# Substitutions in a Nanobody Against a Thioredoxin-like Fold Protein

The target is a thioredoxin-like fold domain-containing protein from *Sphingobacterium*.

Target sequence: MVFSESLPRKGEIMLVFYDPGCSHCQELAQEISTNLNKFTDTSIYFICMQDKAHIKGFINMFGKSLSGQPNVSFWRDPGTEFFEKFLPDNYPATYFYDAASRTLIRSLQGESTISAMF

Starting nanobody: QVKLEESGGGLVQAGGSLRLSCAASERLDDNYAFAWFRQAPGAEREFVAVIGWVVGITYYADSVKGRFTISRDNAKVTVYLQMNNLKREDTAVYFCAVDEFDIITTSDSDYDYWGQGTQVTVSS

Computed backbone of the complex, before any changes:
């Protein structure tokens, strides 16, 4: 996997591949929203193939407190940047990297709780 | 309604540099993403760079990585594109665009407001 130079070099990087209509994805977003204090050293990237309107709906319904957080960003990838390299099969697909070394620490698929991530 | 005005384009020799500016007509909320796109004659508009609200979040097209730098000045409500080591293939009209929802995206259809463009021409 090739990392962008714009990604942070400290803490952890958490990539979350999701689909707005997926109930486990909705649950995970709510879990992260209510536990943001556990992610202060983590840069969280929500990555979706669906259009902007679906992403807006997802944020408004399940992730309101995530919008505007300095360590959380929302990305739309129509499939050419991240999805074709990671090829996630089961949503949400979460990948944790050490930011300094850029190495994968762990990955989870289908997991909607944060307790499995620590 | 946000209006965007690009400036800084012009004629430059290959290997040279230009800095593009894009000024917004009014203050924007902190949740806006700014992007640069370009369109060469006879080609489709293509993504160049994007900068989000979150500090340090930038993304670049592979063709410009290491040569172009996007930045923003929130006090002036202005985004910049520093273009170094310019090549003939960088010749295009460069457009500034804004997404009101701060979604980082390379798709031009996701941007709500657009400037009129500024011409960059790289010679010899």
């Amino acid at each position: 996997m090739v990392f962008s130079e714009s990604l942070p070099r400290k803490g952890e990087i958490m990539l979350v591949f999701y689909d707005p209509g997926c109930s486990h994805c909705q649950e995970l977003a709510q879990e992260i929203s209510t536990n943001l204090n556990k992610f202060t050293d983590t840069s969280i990237y929500f990555i979706c193939m669906q259009d902007k309107a679906h992403i807006k709906g997802f944020i408004n319904m399940f992730g309101k407190s995530l919008s505007g957080q300095p360590n959380v960003s929302f990305w739309r990838d129509p499939g050419t940047e991240f999805f074709e390299k990671f090829l996630p099969d089961n949503y949400p697909a979460t990948y944790f990297y050490d930011a300094a070394s850029r190495t994968l620490i762990r990955s989870l698929q289908g997991e909607s709780t944060i307790s499995a991530m620590f | 309604q946000v209006k965007l005005e690009e400036s800084g384009g012009g004629l430059v020799q290959a290997g040279g540099s230009l800095r593009l500016s894009c000024a917004a007509s009014e203050r924007l909320d902190d949740n806006y993403a700014f992007a640069w796109f370009r369109q060469a004659p006879g080609a489709e508009r293509e993504f160049v760079a994007v900068i989000g609200w979150v500090v340090g979040i930038t993304y670049y097209a592979d063709s410009v990585k290491g040569r172009f730098t996007i930045s923003r000045d929130n006090a002036k409500v202005t985004v910049y594109l520093q273009m170094n080591n310019l090549k003939r293939e960088d010749t295009a009209v460069y457009f500034c665009a804004v997404d009101e929802f701060d979604i980082i995206t390379t798709s031009d259809s996701d941007y709500d407001y657009w400037g009129q463009g500024t011409q960059v021409t790289v010679s010899s």

Structures and binding outcomes alike are computed from modelled complexes of nanobody and target, not measured. Residues are numbered sequentially along each chain.

## Trial 1: threonine in place of Ile104, arginine in place of Thr105

Both substitutions fall in CDR3, the nanobody's third binding loop. In the starting design, Ile104 exchanges backbone hydrogen bonds with the target's Phe74 and Arg76, and its side chain lies against the target's Trp75. Its neighbour Thr105 makes only slight contact with Arg76.

Predicted affinity falls sharply, and the working design stays as it was. The model no longer settles on a reliable placement for either new residue, so there are no new contacts to interpret. One plausible reason is charge: Arg105 would bring a positive group towards the target's Arg76, which is also positive. Threonine is also smaller and more polar than isoleucine, and the pair cannot be separated here.

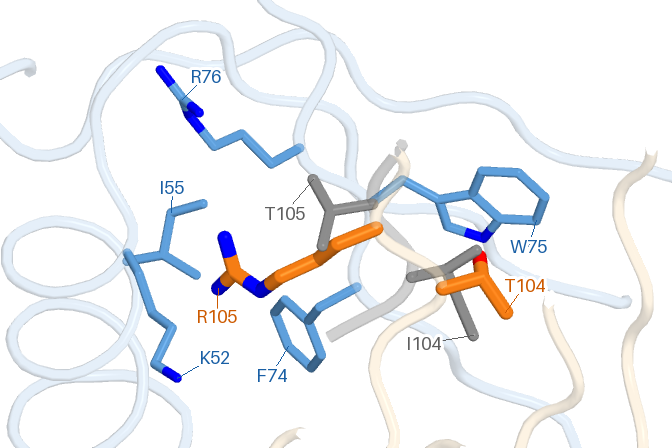
Threonine in place of Ile104 and arginine in place of Thr105, laid onto the earlier design's pose near the target's Lys52, Ile55, Phe74, Trp75 and Arg76; the old side chains are gray, the new ones orange and the target's residues blue. Throughout, dashed lines are the polar contacts of just the one model drawn; a bond that most other predictions lack is treated as absent in the text.

## Trial 2: asparagine in place of Asp99

Asp99 sits near the start of CDR3. Its negatively charged side chain forms a salt bridge with the target's Lys52 and rests against it.

The substitution is predicted to improve binding, and the working design now carries Asn99. Asparagine is close to aspartate in size but uncharged, and it replaces the salt bridge with a hydrogen bond to Lys52. Elsewhere, Ile103 gains contact with the target's Trp75 and Arg76, while Val54 loses its contact with Pro70. A likely reason is that a second acidic residue, Asp112, already pairs with Lys52, so the charge at position 99 can be spared while a polar contact remains.

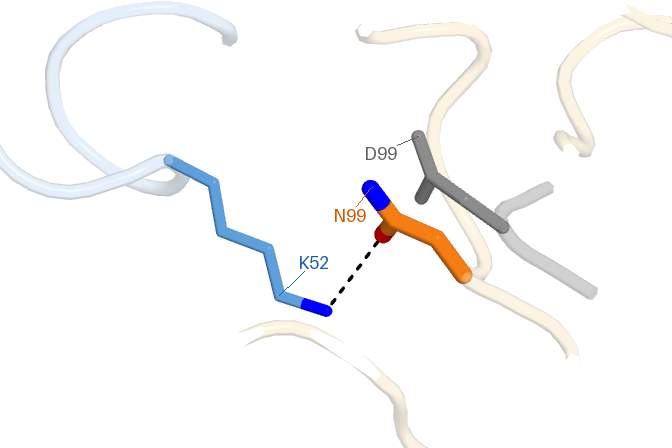
Asparagine in place of Asp99, beside the target's Lys52.

## Trial 3: lysine in place of Thr106

Thr106, further along CDR3, makes only a passing contact with the target's Glu81. Lysine is longer and positively charged, so it could reach that acidic residue.

In the model it does, yet predicted affinity is essentially unchanged, and the working design keeps Thr106. Lys106 lies along Glu81 and forms a salt bridge with it. The gain may be offset by the cost of drawing two charged groups away from water and holding a flexible side chain still.

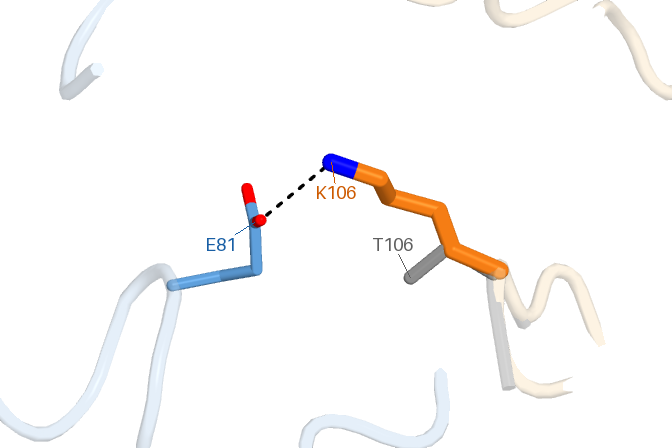
Lysine in place of Thr106, facing the target's Glu81.

## Trial 4: alanine in place of Ile103, serine in place of Asp112

In the working design, Ile103 is a broad greasy contact in CDR3, touching the target's Lys52, Ile55, Trp75 and Arg76. Asp112, near the end of the loop, forms a salt bridge with Lys52.

By the model, this pair is much less likely to bind, so neither substitution is kept. Neither new residue has a dependable modelled position. Alanine removes most of the hydrophobic side chain and serine removes a negative charge, so both losses may contribute; the trial does not show which matters more.

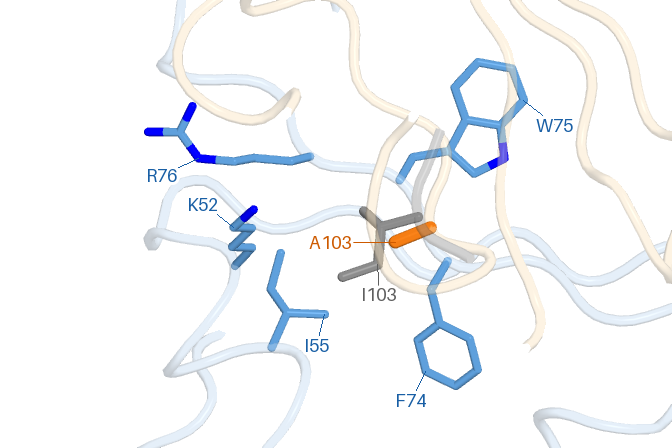
Alanine in place of Ile103, near the target's Lys52, Ile55, Phe74, Trp75 and Arg76.

## Trial 5: valine in place of Phe101, leucine in place of Ile103

Phe101 lies against the target's Lys52 and Lys56, while Ile103 covers Lys52, Ile55, Trp75 and Arg76. Valine is much smaller than phenylalanine; leucine has the same number of atoms as isoleucine but branches at a different point.

The modelled interaction gets stronger, and both substitutions enter the working design. Val101 still touches both lysines despite its size. Leu103 keeps all of isoleucine's contacts and adds the target's Phe74, and Asp110 now also rests on Lys52. The extra hydrophobic contact at Leu103 is a reasonable explanation, but the two changes arrived together and neither can claim the credit alone.

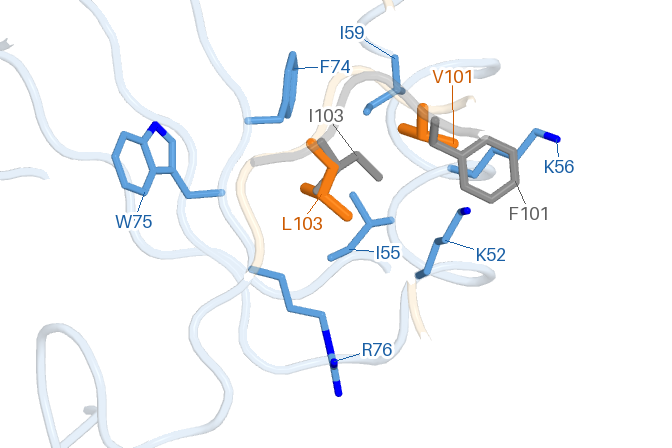
Valine in place of Phe101 and leucine in place of Ile103, near the target's Lys52, Ile55, Lys56, Ile59, Phe74, Trp75 and Arg76.

## Trial 6: tyrosine in place of Asn99

Asn99 hydrogen-bonds to the target's Lys52 and rests against it. Tyrosine can also form a hydrogen bond, but carries a large aromatic ring.

The substitution is predicted to impair binding, and Asn99 stays. Tyr99 does remain on Lys52, its side chain now bonding to that residue's backbone. Glu100 even gains a salt bridge with the target's Lys56, but Val101 loses its contact with Lys52. The likely cause is bulk: the ring appears to take room that the compact asparagine left to its neighbours.

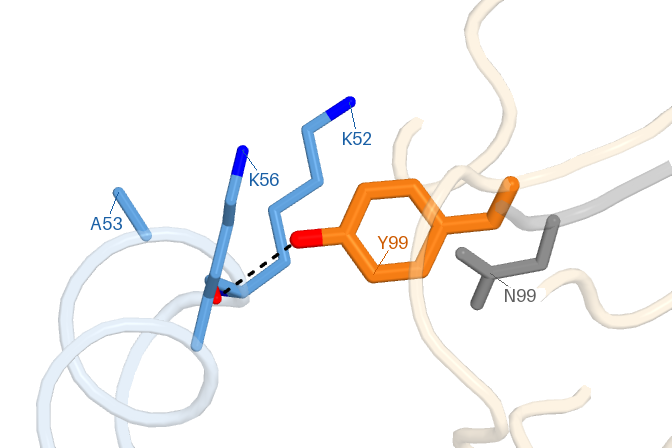
Tyrosine in place of Asn99, near the target's Lys52, Ala53 and Lys56.

## Trial 7: proline in place of Leu103

Leu103 touches five target residues: Lys52, Ile55, Phe74, Trp75 and Arg76. Proline is also nonpolar, but its side chain closes back onto the backbone and stiffens it.

Predicted affinity drops steeply, so Leu103 remains. Strikingly, Pro103 touches the same five residues. The nanobody as a whole shifts, however: Val101 leaves Lys52 and Lys56, while Val50 gains Trp75, Thr58 a hydrogen bond to the target's Ser6, and Tyr59 contact with Glu81. Proline's rigidity probably disturbs the shape of the loop, a cost that a list of contacts at position 103 does not reveal.

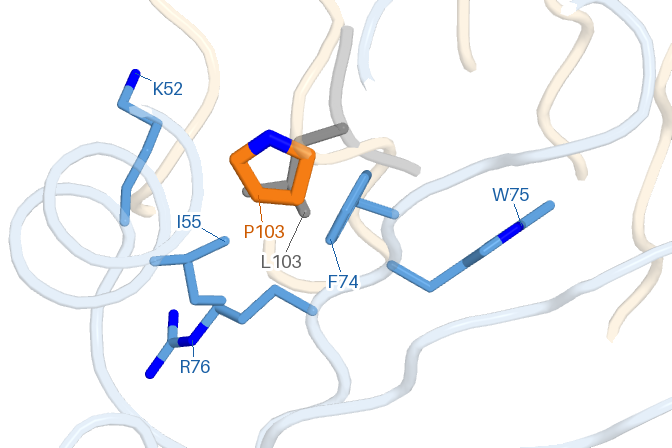
Proline in place of Leu103, near the target's Lys52, Ile55, Phe74, Trp75 and Arg76.

## Trial 8: alanine in place of Val54, glutamine in place of Asp110

Val54, in the second binding loop (CDR2), touches the target's Pro70. Asp110, in CDR3, does more: its backbone hydrogen-bonds to Lys52, and its side chain rests on Lys52 and Arg76 and forms a salt bridge with Arg76.

The pair is predicted to be tolerated, with no real change in affinity, and the working design is left alone. Ala54 touches Gly68 instead of Pro70. Gln110 keeps the backbone bond to Lys52, adds a side-chain bond to that residue's backbone and stays against Arg76, without the salt bridge. In CDR2, Val55 leaves Pro70, and Ile57 trades Tyr45 and Trp75 for Ser73. The new hydrogen bond may compensate for the lost salt bridge, though the two substitutions could also be masking each other's effects.

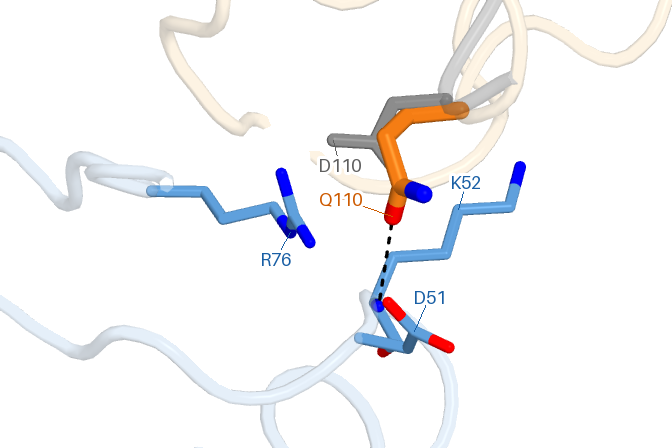
Glutamine in place of Asp110, near the target's Asp51, Lys52 and Arg76.

## Trial 9: isoleucine in place of Val55, valine in place of Leu103

Val55, in CDR2, touches the target's Pro70, and Leu103 makes its five-residue contact. One substitution lengthens a hydrophobic side chain; the other shortens one.

Together they are less likely to bind, by the model, and the working design does not change. Ile55 keeps Pro70 and adds Gly68. Val103 holds on to Ile55, Phe74, Trp75 and Arg76 of the target but loses Lys52, which Asp110 also stops touching. The shorter side chain at position 103 is the likelier culprit, since it is the one that gives up contact, but the pairing leaves this open.

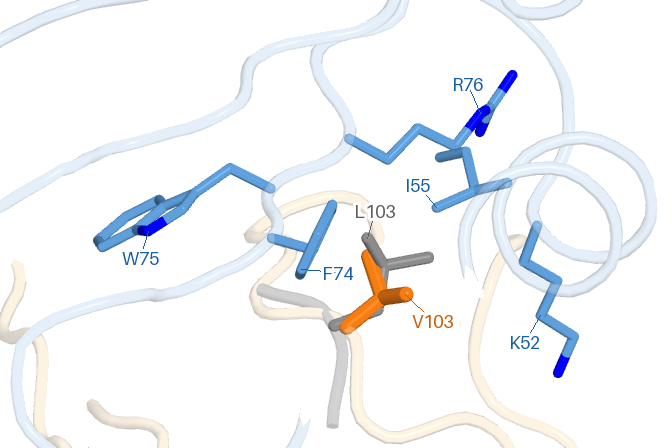
Valine in place of Leu103, near the target's Lys52, Ile55, Phe74, Trp75 and Arg76.

## Trial 10: asparagine in place of Asp102

Asp102, in CDR3, only grazes the target's Ser67 and Phe74. The substitution removes its negative charge with little change in size, much as at position 99.

Here the modelled interaction gets weaker, and Asp102 is retained. Asn102 keeps a faint contact with Phe74 and loses the one with Ser67, while neighbouring Asn99 loses its hydrogen bond to Lys52. That lost bond may account for part of the decline; the direct contacts at position 102 are too slight to explain it.

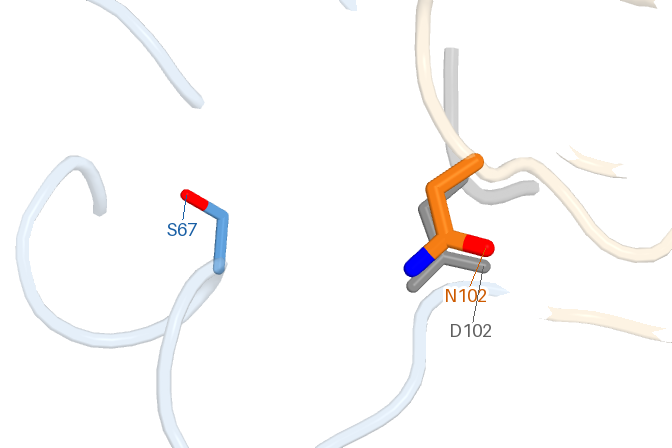
Asparagine in place of Asp102, near the target's Ser67.

## Trial 11: tyrosine in place of Val55

Val55 touches the target's Pro70 from CDR2. Tyrosine is far larger, and its aromatic ring could lie against the proline.

Predicted affinity neither rises nor falls appreciably, and Val55 stays in the working design. Tyr55 touches Pro70 just as valine did and picks up no other listed contact. The added size seems to find little more of the target to cover.

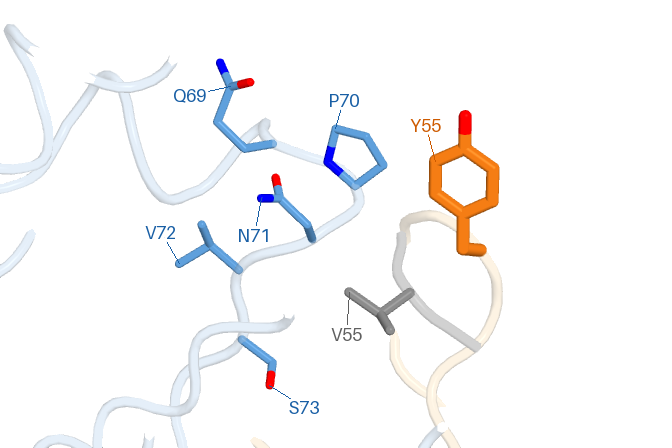
Tyrosine in place of Val55, near the target's Gln69, Pro70, Asn71, Val72 and Ser73.

## Trial 12: aspartate in place of Thr105, tyrosine in place of Asp110

Thr105 lightly touches the target's Arg76. Asp110 provides the salt bridge with Arg76, contact with Lys52 and a backbone hydrogen bond to Lys52. The pair in effect moves a negative charge from position 110 to position 105.

The result is predicted to be strongly damaging, and both original residues stay. Asp105 does form a salt bridge with Arg76, and Tyr110 keeps the backbone bond while touching Asp51, Lys52 and Arg76. But the nanobody shifts: Ile57 loses Tyr45, Tyr59 loses its hydrogen bond to Glu81, and Val101 swaps Lys52 for Ile59. New salt bridges from Asp30 to Lys64 and from Asp112 to Lys56 do not rescue it. One likely problem is that Asp105 sits close to the target's Asp77, where like charges repel.

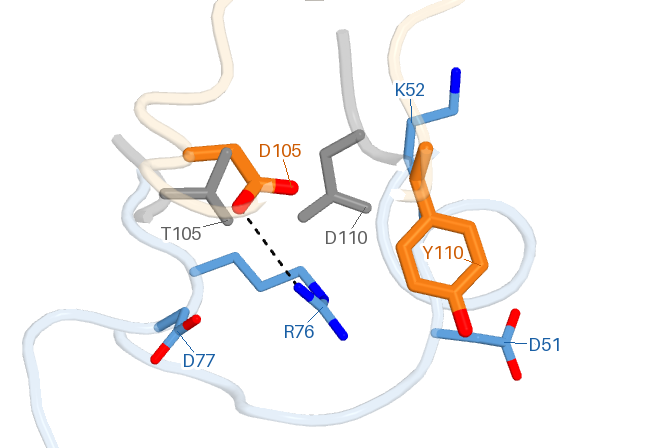
Aspartate in place of Thr105 and tyrosine in place of Asp110, near the target's Asp51, Lys52, Arg76 and Asp77.

## Trial 13: proline in place of Ile104

Ile104 still has the role it had at the start: backbone hydrogen bonds with the target's Phe74 and Arg76, and a side chain against Trp75.

Predicted affinity falls by a large margin, and Ile104 is kept. Pro104 stays against Trp75 and retains the backbone bond with Arg76, but the one with Phe74 is gone. Thr105 gains contact with Arg76 and a hydrogen bond to its backbone, and Val55 loses Pro70. Proline lacks the backbone N–H group that other residues have, which probably explains the missing bond and much of the loss.

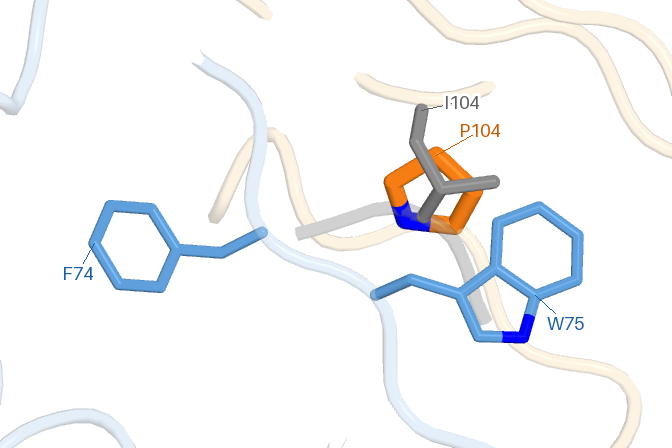
Proline in place of Ile104, near the target's Phe74 and Trp75.

## Trial 14: leucine in place of Ile104

The same position now receives leucine, which matches isoleucine in size and greasiness and leaves the backbone free to bond.

The change is predicted to be neutral, so the working design keeps Ile104. Leu104 preserves both backbone hydrogen bonds and the contact with Trp75, and Asp102 gains a hydrogen bond to the target's Ser67. Similar side chains making the same contacts would be expected to perform alike.

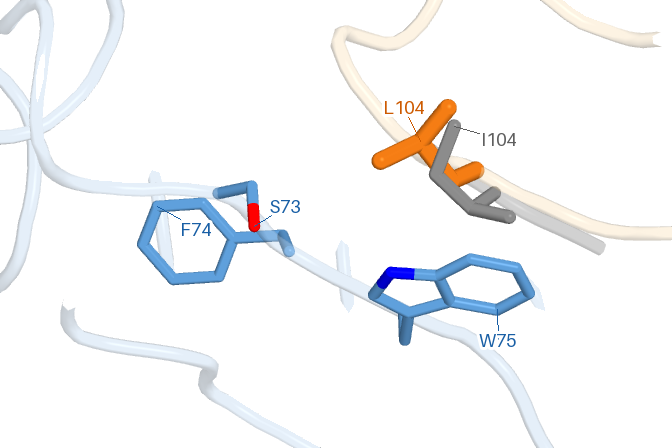
Leucine in place of Ile104, near the target's Ser73, Phe74 and Trp75.

## Trial 15: serine in place of Asp29

Asp29 lies in CDR1, the first binding loop, and has no lasting contact with the target. Serine is smaller and uncharged.

The substitution is predicted to be advantageous, and Ser29 joins the working design. It too makes no lasting contact. In CDR2, Val55 leaves Pro70, and Ile57 exchanges Tyr45 and Trp75 for Ser73. The same rearrangement accompanied an unchanged prediction in Trial 8, so the contacts do not explain the gain.

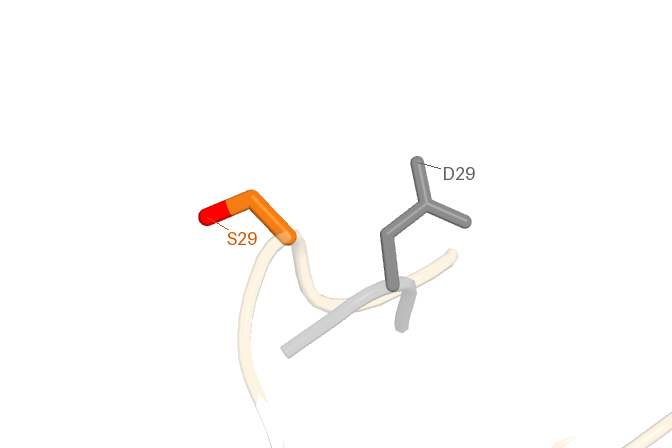
Serine in place of Asp29, with the old nanobody laid onto the new pose and no target residue close enough to be drawn.

## Trial 16: arginine in place of Val101, asparagine in place of Asp110

Val101 touches the target's Lys52 and Lys56. Asp110 supplies its salt bridge with Arg76, its contact with Lys52 and its backbone bond to Lys52.

This pair is predicted to impair binding severely, and the working design is unchanged. Neither new residue is placed with any certainty. Arginine beside two lysines should suffer charge repulsion, which is the likeliest reason, although the loss of Asp110's charge may add to it.

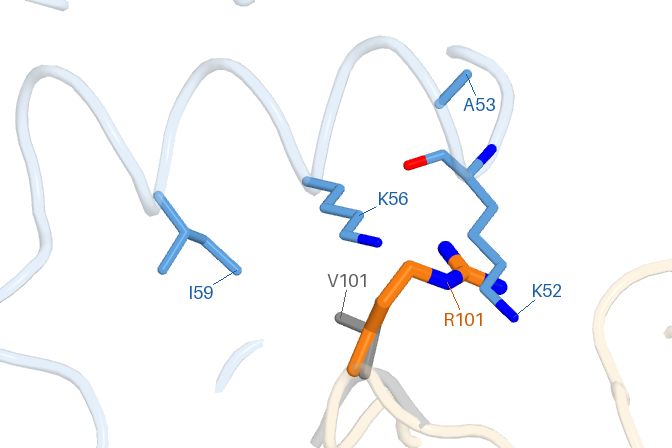
Arginine in place of Val101, laid onto the earlier design's pose near the target's Lys52, Ala53, Lys56 and Ile59.

## The final design

The best design overall is the one reached in Trial 15. It differs from the start by Ser29, Asn99, Val101 and Leu103, and its predicted affinity is far higher.

Final nanobody: QVKLEESGGGLVQAGGSLRLSCAASERLSDNYAFAWFRQAPGAEREFVAVIGWVVGITYYADSVKGRFTISRDNAKVTVYLQMNNLKREDTAVYFCAVNEVDLITTSDSDYDYWGQGTQVTVSS

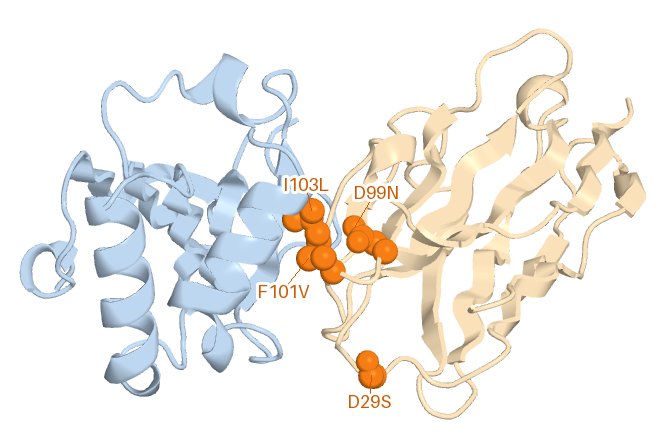
The whole final complex, with the target pale blue, the nanobody pale orange and the side chains that differ from the start shown as orange spheres.

## What this target wants from a binder

The predictions favor a CDR3 that lays a greasy centre across the target's Ile55, Phe74 and Trp75, with polar and acidic groups around it to meet Lys52 and Arg76.

Position 103 calls for a full-sized, flexible hydrophobic side chain. Leucine serves well; proline is strongly disfavored, and alanine and valine appear only in losing pairs. Position 104 needs both a hydrophobic side chain for Trp75 and a backbone free to bond with Phe74 and Arg76. Isoleucine and leucine do equally well, proline does not, and threonine fails alongside a second change.

Around Lys52, a compact polar residue suits position 99, where asparagine is favored over both aspartate and tyrosine. That does not make every acid expendable: asparagine at position 102 weakens the prediction. Asp112 and Asp110 are best kept. Serine at 112 fails only in combination, and at 110 glutamine is tolerated in one pair while tyrosine and asparagine belong to pairs that fail badly. At position 101, small and hydrophobic valine works beside Lys52 and Lys56, and a positive charge there looks risky.

The edges are more forgiving. Tyrosine at position 55 and lysine at 106 change little, even though the lysine gains a salt bridge. The benefit of serine at position 29, away from the contacts, remains unexplained.

What to avoid, then, is proline in the centre of CDR3, bulk at position 99, and new charges placed near like charges on the target. A new contact is not by itself a reason to expect tighter binding: several substitutions here gain contacts and are still predicted to do no better, or to do worse.